# An antibody Fv against the Ig-like domain of rat alpha-1B-glycoprotein

The binder covered a surface of strands and adjoining loops on the Ig-like V-type domain of rat alpha-1B-glycoprotein, where exposed aromatic side chains lay among polar groups and accessible backbone. Nothing was measured at the bench: all structures and effects on binding were computational predictions.

Target sequence: GPAPKPRLEALWKGKVPLGHEAIFQCHGHVPRVSMELVREGFKTPFWMASTTSTSAFLKLSFVGPQHTGNYSCRYTALSPFTFESGISDPVEVVVEGS

Starting Fv: VH: EVQLVESGAEVKKPGASVKVSCKASGYTFTDNGITWVRQAPGQGLEWMGWINPEYGNTNYAQRLQGRVTMTTDTSTSTAYMELRSLRSDDTAVYYCARGIYRRGGRYTIYFQPWGQGTLVTVSS VL: DIQMTQSPSSLSASVGDRVTITCRASQSILNLLNWYQQKPGKAPKLLISAADTLQSGVPSRFSGSGSGTDFTLTISSLQPDDFATYYCQQGFNTSLTFGQGTKLEIK

Here is the predicted structure of the unmutated complex.
């Protein structure tokens, strides 16, 4: 089965102003991972970042009302062995004016 | 066959803006990101930024932040790159390319195919 | 930004030679390094992804290796079609960067 799910943390409080960015931190459990910011119903990641540590920053940039919703992260270990994690519990993004 | 076809060459004066288009075909447009890369005469490749057509989110090269805007029109499968406040050192061939990202394998962002390139000349 | 430095900037070689081009990253990028070939007046063509994965249709004389900060592209027996400029590109993060290029010329 998949590796233990990461934890997605919002690095802001309240609503995100239109045209600004929402920055998250995804906390995994192993180093040397690729991390993705994802949303149910969408087939591509909103953002991805690779890291040599266990966590990475992920973001939504230039947000609009369509970006309001629930976001999760996942990681894939890149070396020495490739494996994928489960999906984090969601974090709600509320964009000002939505 | 996957193809990216760019708009024609442009000649601009310093201070003007240019908007280059990139029409995609042969795949589902929202499945992959679109990147823009430029190459000044006799110089190497400079990554400018990318856009995810499914969401509209972007990431721009730091040195171009504030001067570049990338957009897409999913109804026409077309990506756009607009560069403002042009200077003579913006003279370059501007390429669009499809960005490939593979889950479950080796995670890297690479580009194929590329558009044919659009020459933008900035001169007084 | 992650800076990618290629070496050499140019080289001359003969058909049949073994050629090695290197790429160094300013920080570890794991194995997330791609190689492209570009001929004059043409768009770049992807040769190798993820350090060592040869793209479909690319001759087996091309190979890649490396991880962390140091990577190599090797052409085992140079052919006339291989004279071009080669670029590395890191795919580690979304602020992508290319090496400055290596021009391979006929001797």
């Amino acid at each position: 089965g998949p590796a233990p799910k990461p934890r997605l943390e919002a690095l802001w409080k309240g609503k995100v102003p239109l045209g600004h960015e929402a920055i998250f931190q995804c906390h995994g459990h192993v180093p040397r991972v690729s991390m993705e910011l994802v949303r149910e119903g969408f087939k591509t990641p909103f953002w991805m970042a690779s890291t040599t540590s266990t966590s990475a920053f992920l973001k939504l940039s230039f947000v609009g009302p369509q970006h309001t919703g629930n976001y999760s992260c996942r990681y894939t270990a890149l070396s020495p062995f490739t494996f994928e994690s489960g999906i984090s519990d969601p974090v709600e993004v509320v964009v000002e004016g939505s | 066959e996957v193809q990216l076809v760019e708009s024609g060459a442009e000649v601009k004066k310093p201070g003007a803006s240019v908007k280059v288009s990139c029409k995609a075909s042969g795949y589902t447009f929202t499945d992959n990101g679109i990147t823009w890369v430029r190459q000044a005469p006799g110089q190497g490749l400079e990554w400018m930024g990318w856009i995810n057509p499914e969401y509209g989110n972007t990431n721009y090269a730091q040195r171009l932040q504030g001067r570049v805007t990338m957009t897409t029109d999913t109804s026409t499968s077309t990506a756009y790159m607009e560069l403002r406040s042009l200077r003579s050192d913006d003279t370059a061939v501007y390429y669009c390319a499809r960005g490939i990202y593979r889950r479950g394998g080796r995670y890297t962002i690479y580009f194929q195919p590329w558009g044919q390139g659009t020459l933008v000349t900035v001169s007084s | 930004d992650i800076q990618m430095t290629q070496s050499p900037s140019s080289l001359s070689a003969s058909v049949g030679d073994r050629v090695t081009i290197t790429c160094r990253a300013s920080q570890s990028i794991l194995n997330l390094l791609n190689w492209y070939q570009q001929k004059p007046g043409k768009a770049p063509k992807l040769l190798i992804s993820a350090a060592d994965t040869l793209q479909s249709g690319v001759p087996s004389r091309f190979s890649g290796s490396g991880s962390g900060t140091d990577f190599t592209l090797t052409i085992s027996s140079l052919q006339p079609d291989d004279f071009a400029t080669y670029y590395c590109q890191q795919g580690f993060n979304t602020s992508l960067t290319f090496g400055q290029g290596t021009k391979l010329e006929i001797k």

Numbering runs sequentially along each chain, without an antibody numbering scheme. Binder residues are marked VH or VL, and all others belong to the target.

At the outset, CDR-H2 lay along the target from Phe42 to Trp47, with VH Asp31 forming a salt bridge to Lys43 nearby. CDR-H3 reached Met48, Arg74 and Leu78, while CDR-L3 covered Trp47 to Thr51. Each candidate was built on, and compared with, the best design so far, called the working design.

## The rim and the CDR-H2 surface

The first candidate changed VH threonine 28 to isoleucine and VH glycine 104 to alanine, and was predicted to be neutral. VH residue 28 only grazed Lys43 in either form, and the alanine gave up the glycine's faint contacts with Thr82 and Glu84. Little seemed to be at stake in these contacts, and the starting design stayed.

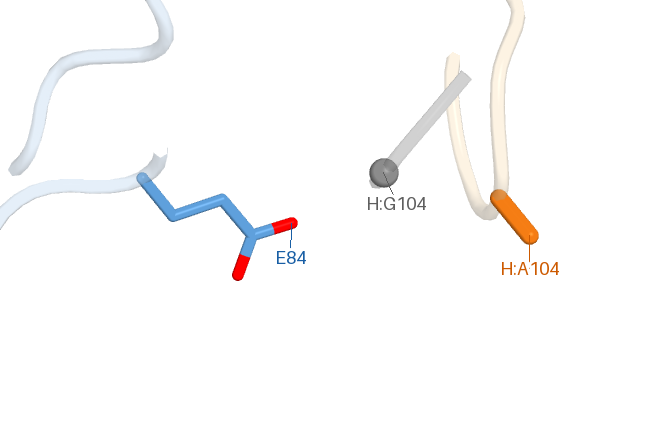
VH glycine 104 to alanine near Glu84, with the old side chain in gray, the new one in orange and target residues in blue. Here and below, any dashes link polar atoms that lie close in one sampled model; the text goes by what most predictions agree on, which may be fewer bonds.

Mutating VH tyrosine 55 to asparagine and VL threonine 94 to proline gave a large predicted gain. The asparagine still lay against Phe42 and Phe46 but lacked the tyrosine's hydrogen bonds to Thr44 and His67. The proline kept Trp47 and let go of Met48. Elsewhere, VH Arg103 gained a salt bridge to Glu84, and VL Phe92 reached Thr52 while losing a hydrogen bond to Ser50. Proline may have stiffened CDR-L3 usefully, though neither mutation was isolated. Both entered the working design.

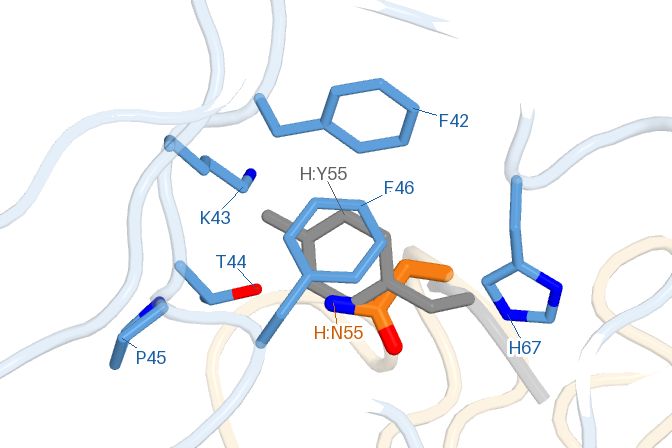
VH tyrosine 55 to asparagine, with target residues Phe42 to Phe46 and His67.

A candidate with VH asparagine 57 to arginine and VH threonine 58 to glutamine was predicted to be strongly deleterious. The arginine kept the hydrogen bond to the Phe46 backbone and spread over Phe46 and Trp47, but VH Trp50 lost Trp47, perhaps displaced by the longer side chain. The backbone hydrogen bond from VH residue 58 to Ser61 also went. The pair was dropped.

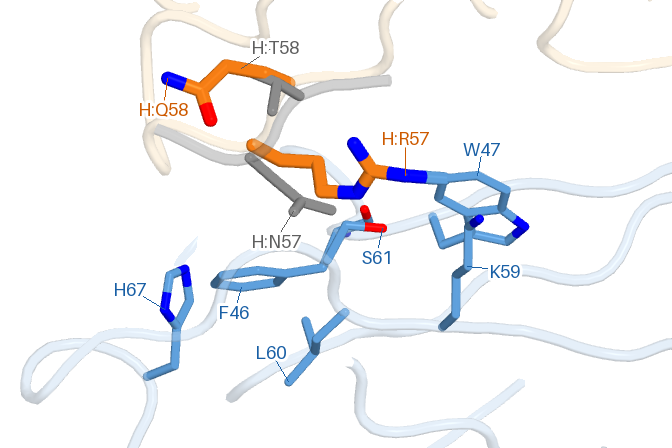
VH asparagine 57 to arginine and threonine 58 to glutamine, near Phe46, Trp47 and Ser61.

VH asparagine 59 to tryptophan, together with VH glycine 105 to arginine, produced a predicted loss. The new indole met Trp47, as the asparagine had, while VH Trp50 again lost that contact. The arginine merely brushed Thr82. Extra bulk beside Trp47 appeared to replace existing packing without adding to it, and neither mutation was kept.

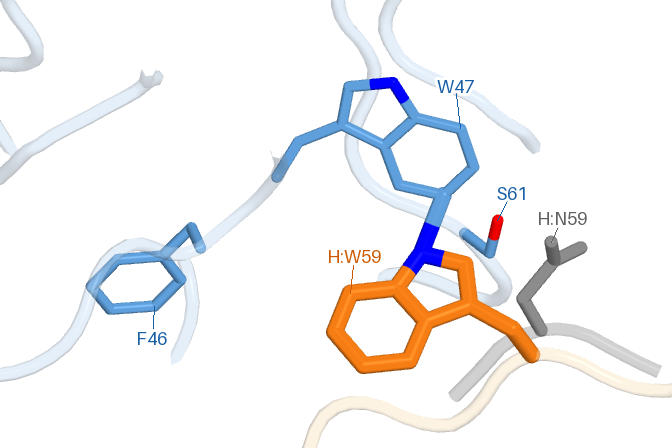
VH asparagine 59 to tryptophan, beside Phe46, Trp47 and Ser61.

## Around Met48 and Ser50 to Thr52

Changing VH glycine 104 to proline and VL phenylalanine 92 to leucine led to a large predicted loss. The phenylalanine ring had spanned Ser50, Thr51 and Thr52, whereas leucine reached only Ser50, although the backbone hydrogen bond there survived. The proline made no lasting contact and may also have constrained CDR-H3. The working design stood.

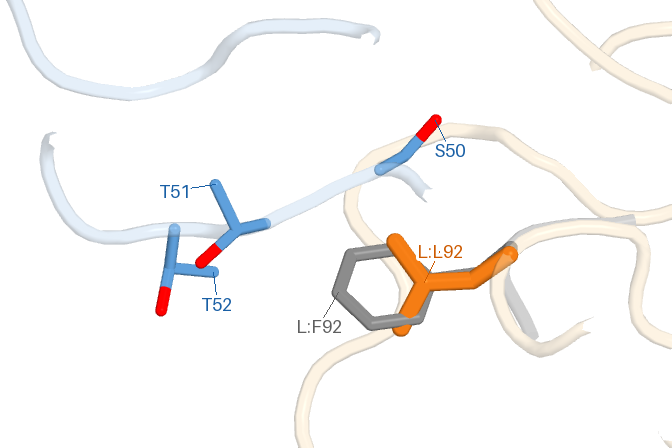
VL phenylalanine 92 to leucine, against Ser50, Thr51 and Thr52.

The combination of VH glutamate 54 to serine and VH tyrosine 101 to lysine was predicted to be severely deleterious. The complex could not be modelled reliably, so only the old contacts offered clues. The glutamate had hydrogen-bonded to the backbone of Lys43 and Thr44 and to the Thr44 side chain, a network serine is probably too short to reproduce. The tyrosine had bonded to Glu36 and covered Met48, an awkward neighbour for a charge. Both were retained.

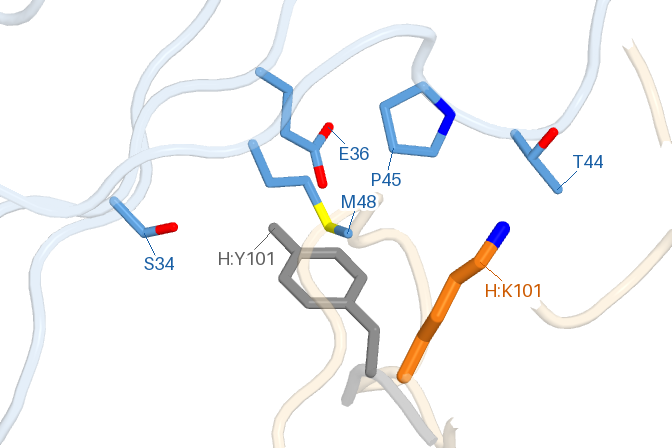
VH tyrosine 101 to lysine, laid onto the earlier design's pose near Glu36, Pro45 and Met48.

The next candidate carried VH tyrosine 107 to isoleucine, VL phenylalanine 92 to proline and VL proline 94 back to threonine. The predicted loss was large. Isoleucine kept Ser34 and Thr76 but fell short of Leu78. VL Pro92, lacking an amide hydrogen, lost the backbone bond to Ser50 and nearly all the packing there. VL Thr94 still touched Trp47, although VH Trp50 did not. The candidate was set aside.

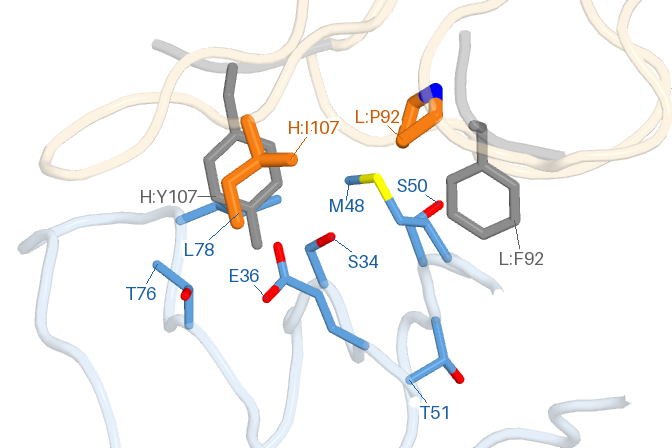
VH tyrosine 107 to isoleucine and VL phenylalanine 92 to proline, with Ser34, Ser50, Thr51, Thr76 and Leu78.

## Trp47 and the neighbouring backbone

VH tryptophan 50 to leucine, VH threonine 58 to arginine and VL leucine 30 to arginine were together predicted to be deleterious. Both arginines added contacts, VH Arg58 with Phe62 and VL Arg30 with the backbone of Arg32 and Val33. The leucine, however, no longer reached Trp47. Losing that aromatic pairing, or placing a positive charge beside Arg32, may have outweighed the additions. None was adopted.

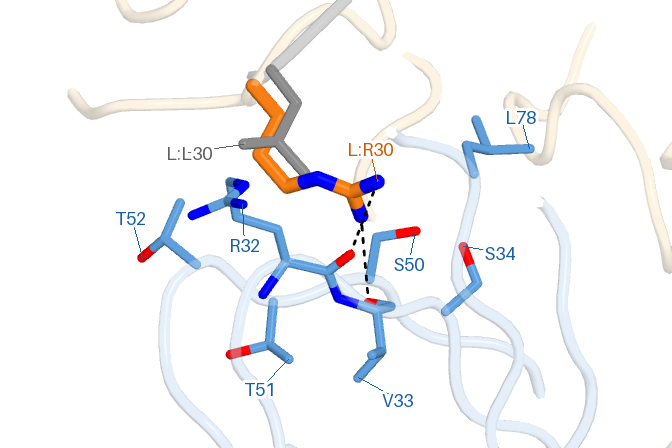
VL leucine 30 to arginine, near Arg32, Val33 and Thr52.

A large predicted loss followed from VH asparagine 52 to serine, VL phenylalanine 92 to leucine and VL proline 94 to threonine. The asparagine's amide had bridged Thr44 and the Pro45 backbone, and the shorter serine made neither hydrogen bond. VL Leu92 touched only Ser50, this time without the backbone bond. VL Thr94 regained Met48, apparently too little to compensate, and the working design remained.

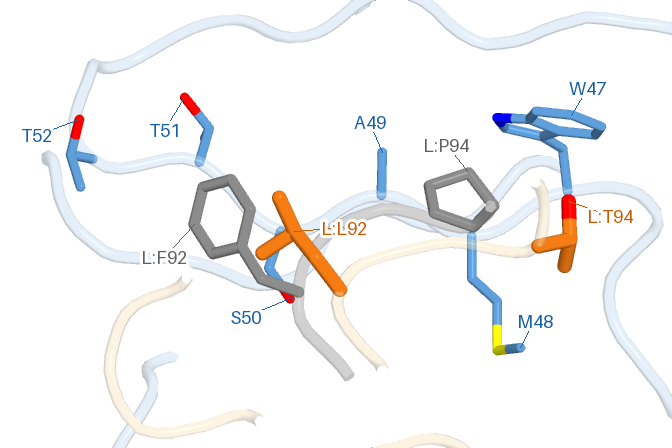
VL phenylalanine 92 to leucine and proline 94 to threonine, along target residues Trp47 to Thr52.

VH asparagine 52 to serine and VL phenylalanine 92 to leucine then appeared with VH asparagine 55 to alanine, and the set was predicted to be strongly deleterious. Alanine preserved the contacts with Phe42 and Phe46, and its backbone bonded to His67. The other two repeated their earlier deficits, and VH Arg103 lost a salt bridge to Glu36. VL Pro94 was present here, so its removal was not needed for a large predicted loss. This set was also discarded.

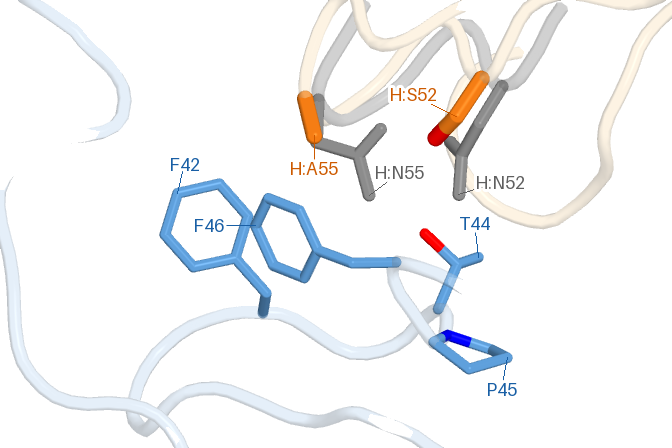
VH asparagine 55 to alanine and asparagine 52 to serine, with Phe42, Thr44, Pro45 and Phe46.

## CDR-H3 and the flanking contacts

VH tyrosine 101 to phenylalanine, paired with VL asparagine 31 to aspartate, was predicted to be beneficial. Without its hydroxyl, the ring left Glu36 and settled against Thr44, Pro45 and Met48, largely nonpolar surroundings that plausibly suited it. VH Asn57 gained contacts with Lys59 and Leu60, and VH Tyr60 with Phe62, although the VH Arg103 salt bridge to Glu84 disappeared. VL residue 31 made no persistent contact in either form, leaving its contribution unexplained. Both mutations were carried forward.

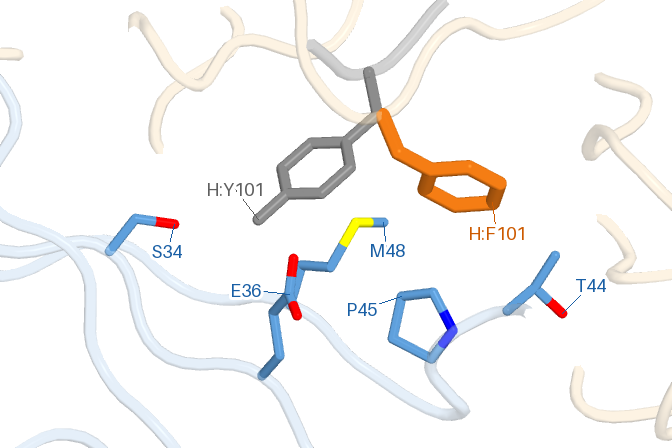
VH tyrosine 101 to phenylalanine, among Glu36, Thr44, Pro45 and Met48.

With VH asparagine 59 to arginine and VL phenylalanine 92 to valine, the predicted loss was large. The arginine still touched Trp47 but brought its charge close to Lys59, where repulsion was likely. Valine held the backbone bond to Ser50 and none of the ring's packing, and VH Phe101 slipped off Met48. The working design was unchanged.

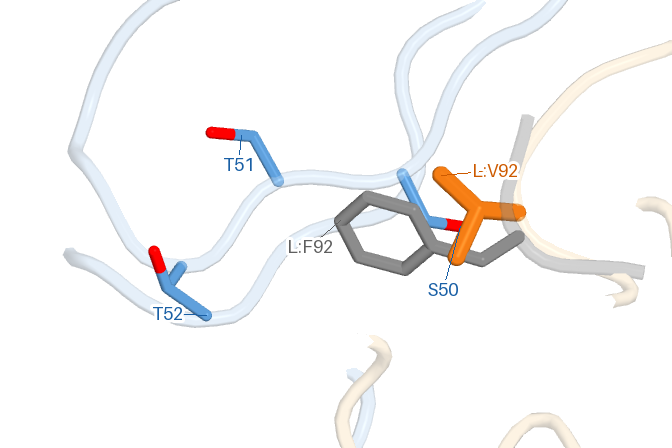
VL phenylalanine 92 to valine, beside Ser50, Thr51 and Thr52.

Another candidate combined VH asparagine 55 to phenylalanine, VH asparagine 57 to glutamine and VL leucine 30 to asparagine, for a large predicted loss. The phenylalanine extended to Gln66 and His67. The glutamine traded bonds to the Phe46 and Lys59 backbone for one to His67, and VH Thr58 lost Ser61. VL Asn30 abandoned Arg32 and Thr52, bonding instead to Leu78 and Thr82. Bulk at VH 55 or polarity at VL 30 may have been costly, and the candidate went no further.

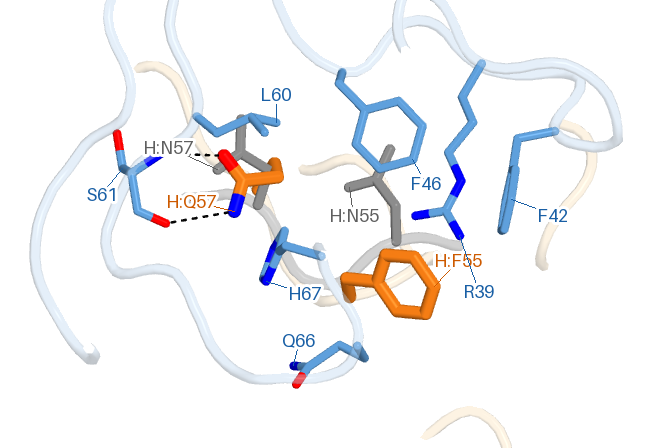
VH asparagine 55 to phenylalanine and asparagine 57 to glutamine, near Phe42, Phe46, Leu60, Ser61 and His67.

## The Lys43 loop and the Leu78 side

VH aspartate 31 to asparagine, VH asparagine 52 to lysine and VH tyrosine 107 to phenylalanine were predicted to be highly deleterious. No trustworthy binding geometry emerged. The mutations removed the charge paired with Lys43, the amide bridging Thr44 and Pro45, and the hydroxyl of a ring lying on Ser34 and Met48. The first two seemed the likelier causes, and all three were rejected.

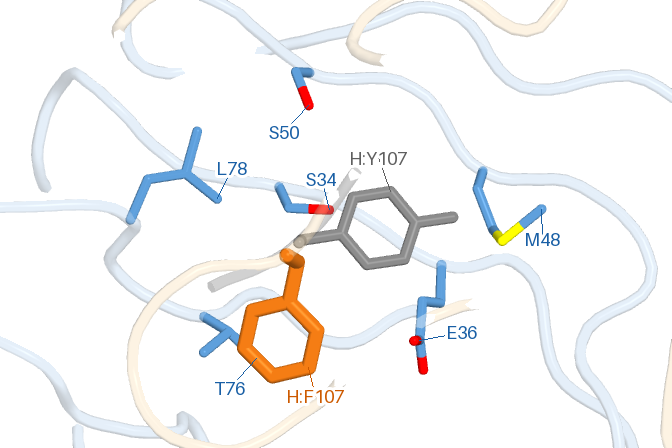
VH tyrosine 107 to phenylalanine, laid onto the earlier design's pose near Ser34, Met48 and Leu78.

A predicted loss came from VH tyrosine 107 to histidine with VL phenylalanine 92 to leucine. The histidine moved from Ser34 and Met48 to Leu78 and the Ala77 backbone. Leucine once more left Thr51 and Thr52 uncovered, and VH Asn57 shifted away from Lys59, Leu60 and Ser61. The new contacts apparently did not repay these, so the pair was not kept.

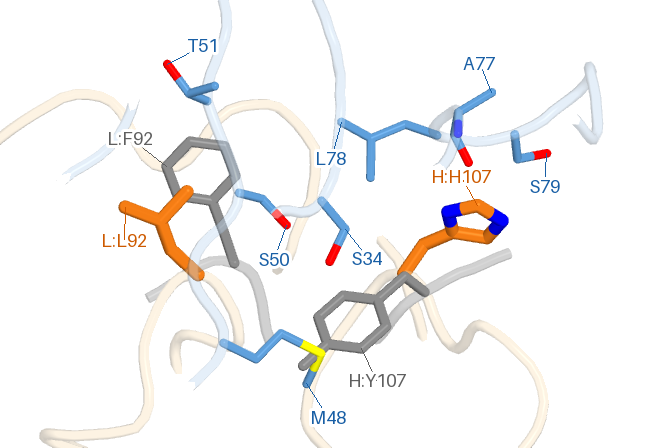
VH tyrosine 107 to histidine and VL phenylalanine 92 to leucine, with Met48, Ser50, Thr51, Ala77 and Leu78.

Mutating VH aspartate 31 to arginine, VH asparagine 52 to threonine and VH glycine 105 to phenylalanine brought a large predicted loss. The binder's placement was again uncertain. Arginine would face Lys43 with a like charge, threonine probably could not span Thr44 and Pro45, and phenylalanine added bulk where glycine had only skimmed Ala77, Leu78 and Thr82. The working design was left as it was.

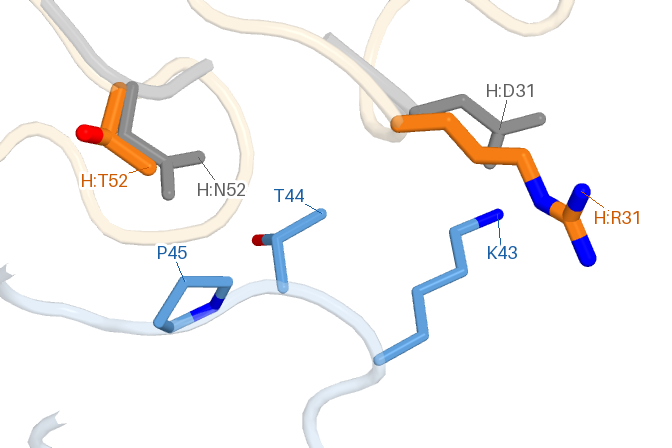
VH asparagine 52 to threonine and aspartate 31 to arginine, laid onto the earlier design's pose beside Lys43, Thr44 and Pro45.

## Ser61, His67 and the VL contacts

VH asparagine 57 to glutamine, VL leucine 30 to isoleucine and VL leucine 96 to threonine yielded a predicted gain. The glutamine gave up bonds to the Phe46 and Lys59 backbone, but lay against Phe46 and Leu60 and hydrogen-bonded to Ser61 and His67. Isoleucine kept Arg32 and Thr52 while releasing Leu78, which VH Arg106 picked up. VH Thr30 gained a bond to Lys43, and VL residue 96 stayed out of contact. The same glutamine had accompanied a large predicted loss earlier, so its companions evidently mattered. All three were kept.

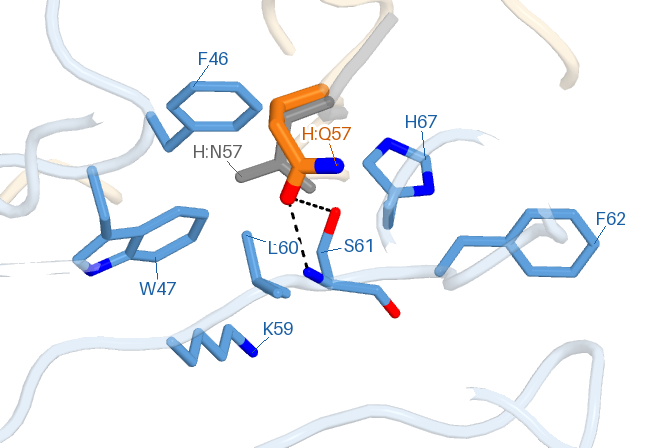
VH asparagine 57 to glutamine, with Phe46, Leu60, Ser61 and His67.

## What the surface favored

That candidate was the best overall, with a confidently modelled interface and a large predicted gain over the start. It carried VH Asn55, Gln57 and Phe101, and VL Ile30, Asp31, Pro94 and Thr96.

Final Fv: VH: EVQLVESGAEVKKPGASVKVSCKASGYTFTDNGITWVRQAPGQGLEWMGWINPENGQTNYAQRLQGRVTMTTDTSTSTAYMELRSLRSDDTAVYYCARGIFRRGGRYTIYFQPWGQGTLVTVSS VL: DIQMTQSPSSLSASVGDRVTITCRASQSIIDLLNWYQQKPGKAPKLLISAADTLQSGVPSRFSGSGSGTDFTLTISSLQPDDFATYYCQQGFNPSTTFGQGTKLEIK

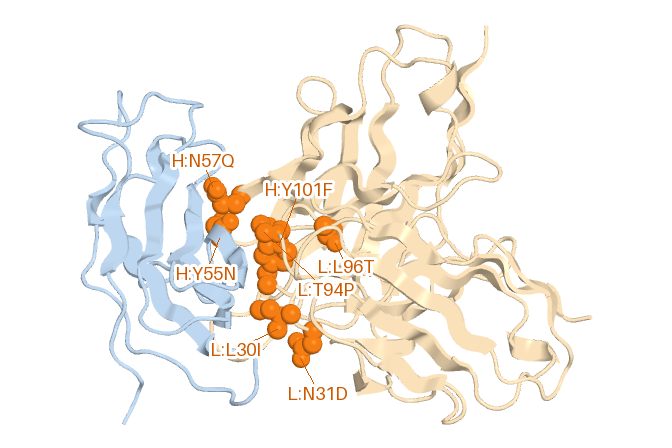
The final complex, with the target in pale blue, the binder in pale orange and side chains that differ from the start as orange spheres.

Because mutations always came in groups, individual preferences remained inferences. Against Lys43 to Pro45, the predictions favored precise polar partners: VH Asp31 for the salt bridge, with VH Asn52 and Glu54 for hydrogen bonds. Beside these, they favored a compact residue at VH 55 and a neutral amide at VH 57 reaching Ser61 and His67.

The rest of the surface favored rings and nonpolar packing: VH Trp50 and VL Pro94 on Trp47, VH Phe101 and Tyr107 on Met48, VL Phe92 across Ser50 to Thr52, and an aliphatic VL 30 against Arg32. Every candidate that replaced VH Asn52 or VL Phe92 was predicted to be deleterious. The predictions also argued against crowding Trp47, adding bulk at VH Gly105, and placing positive charge beside Arg32, Lys43 or Lys59.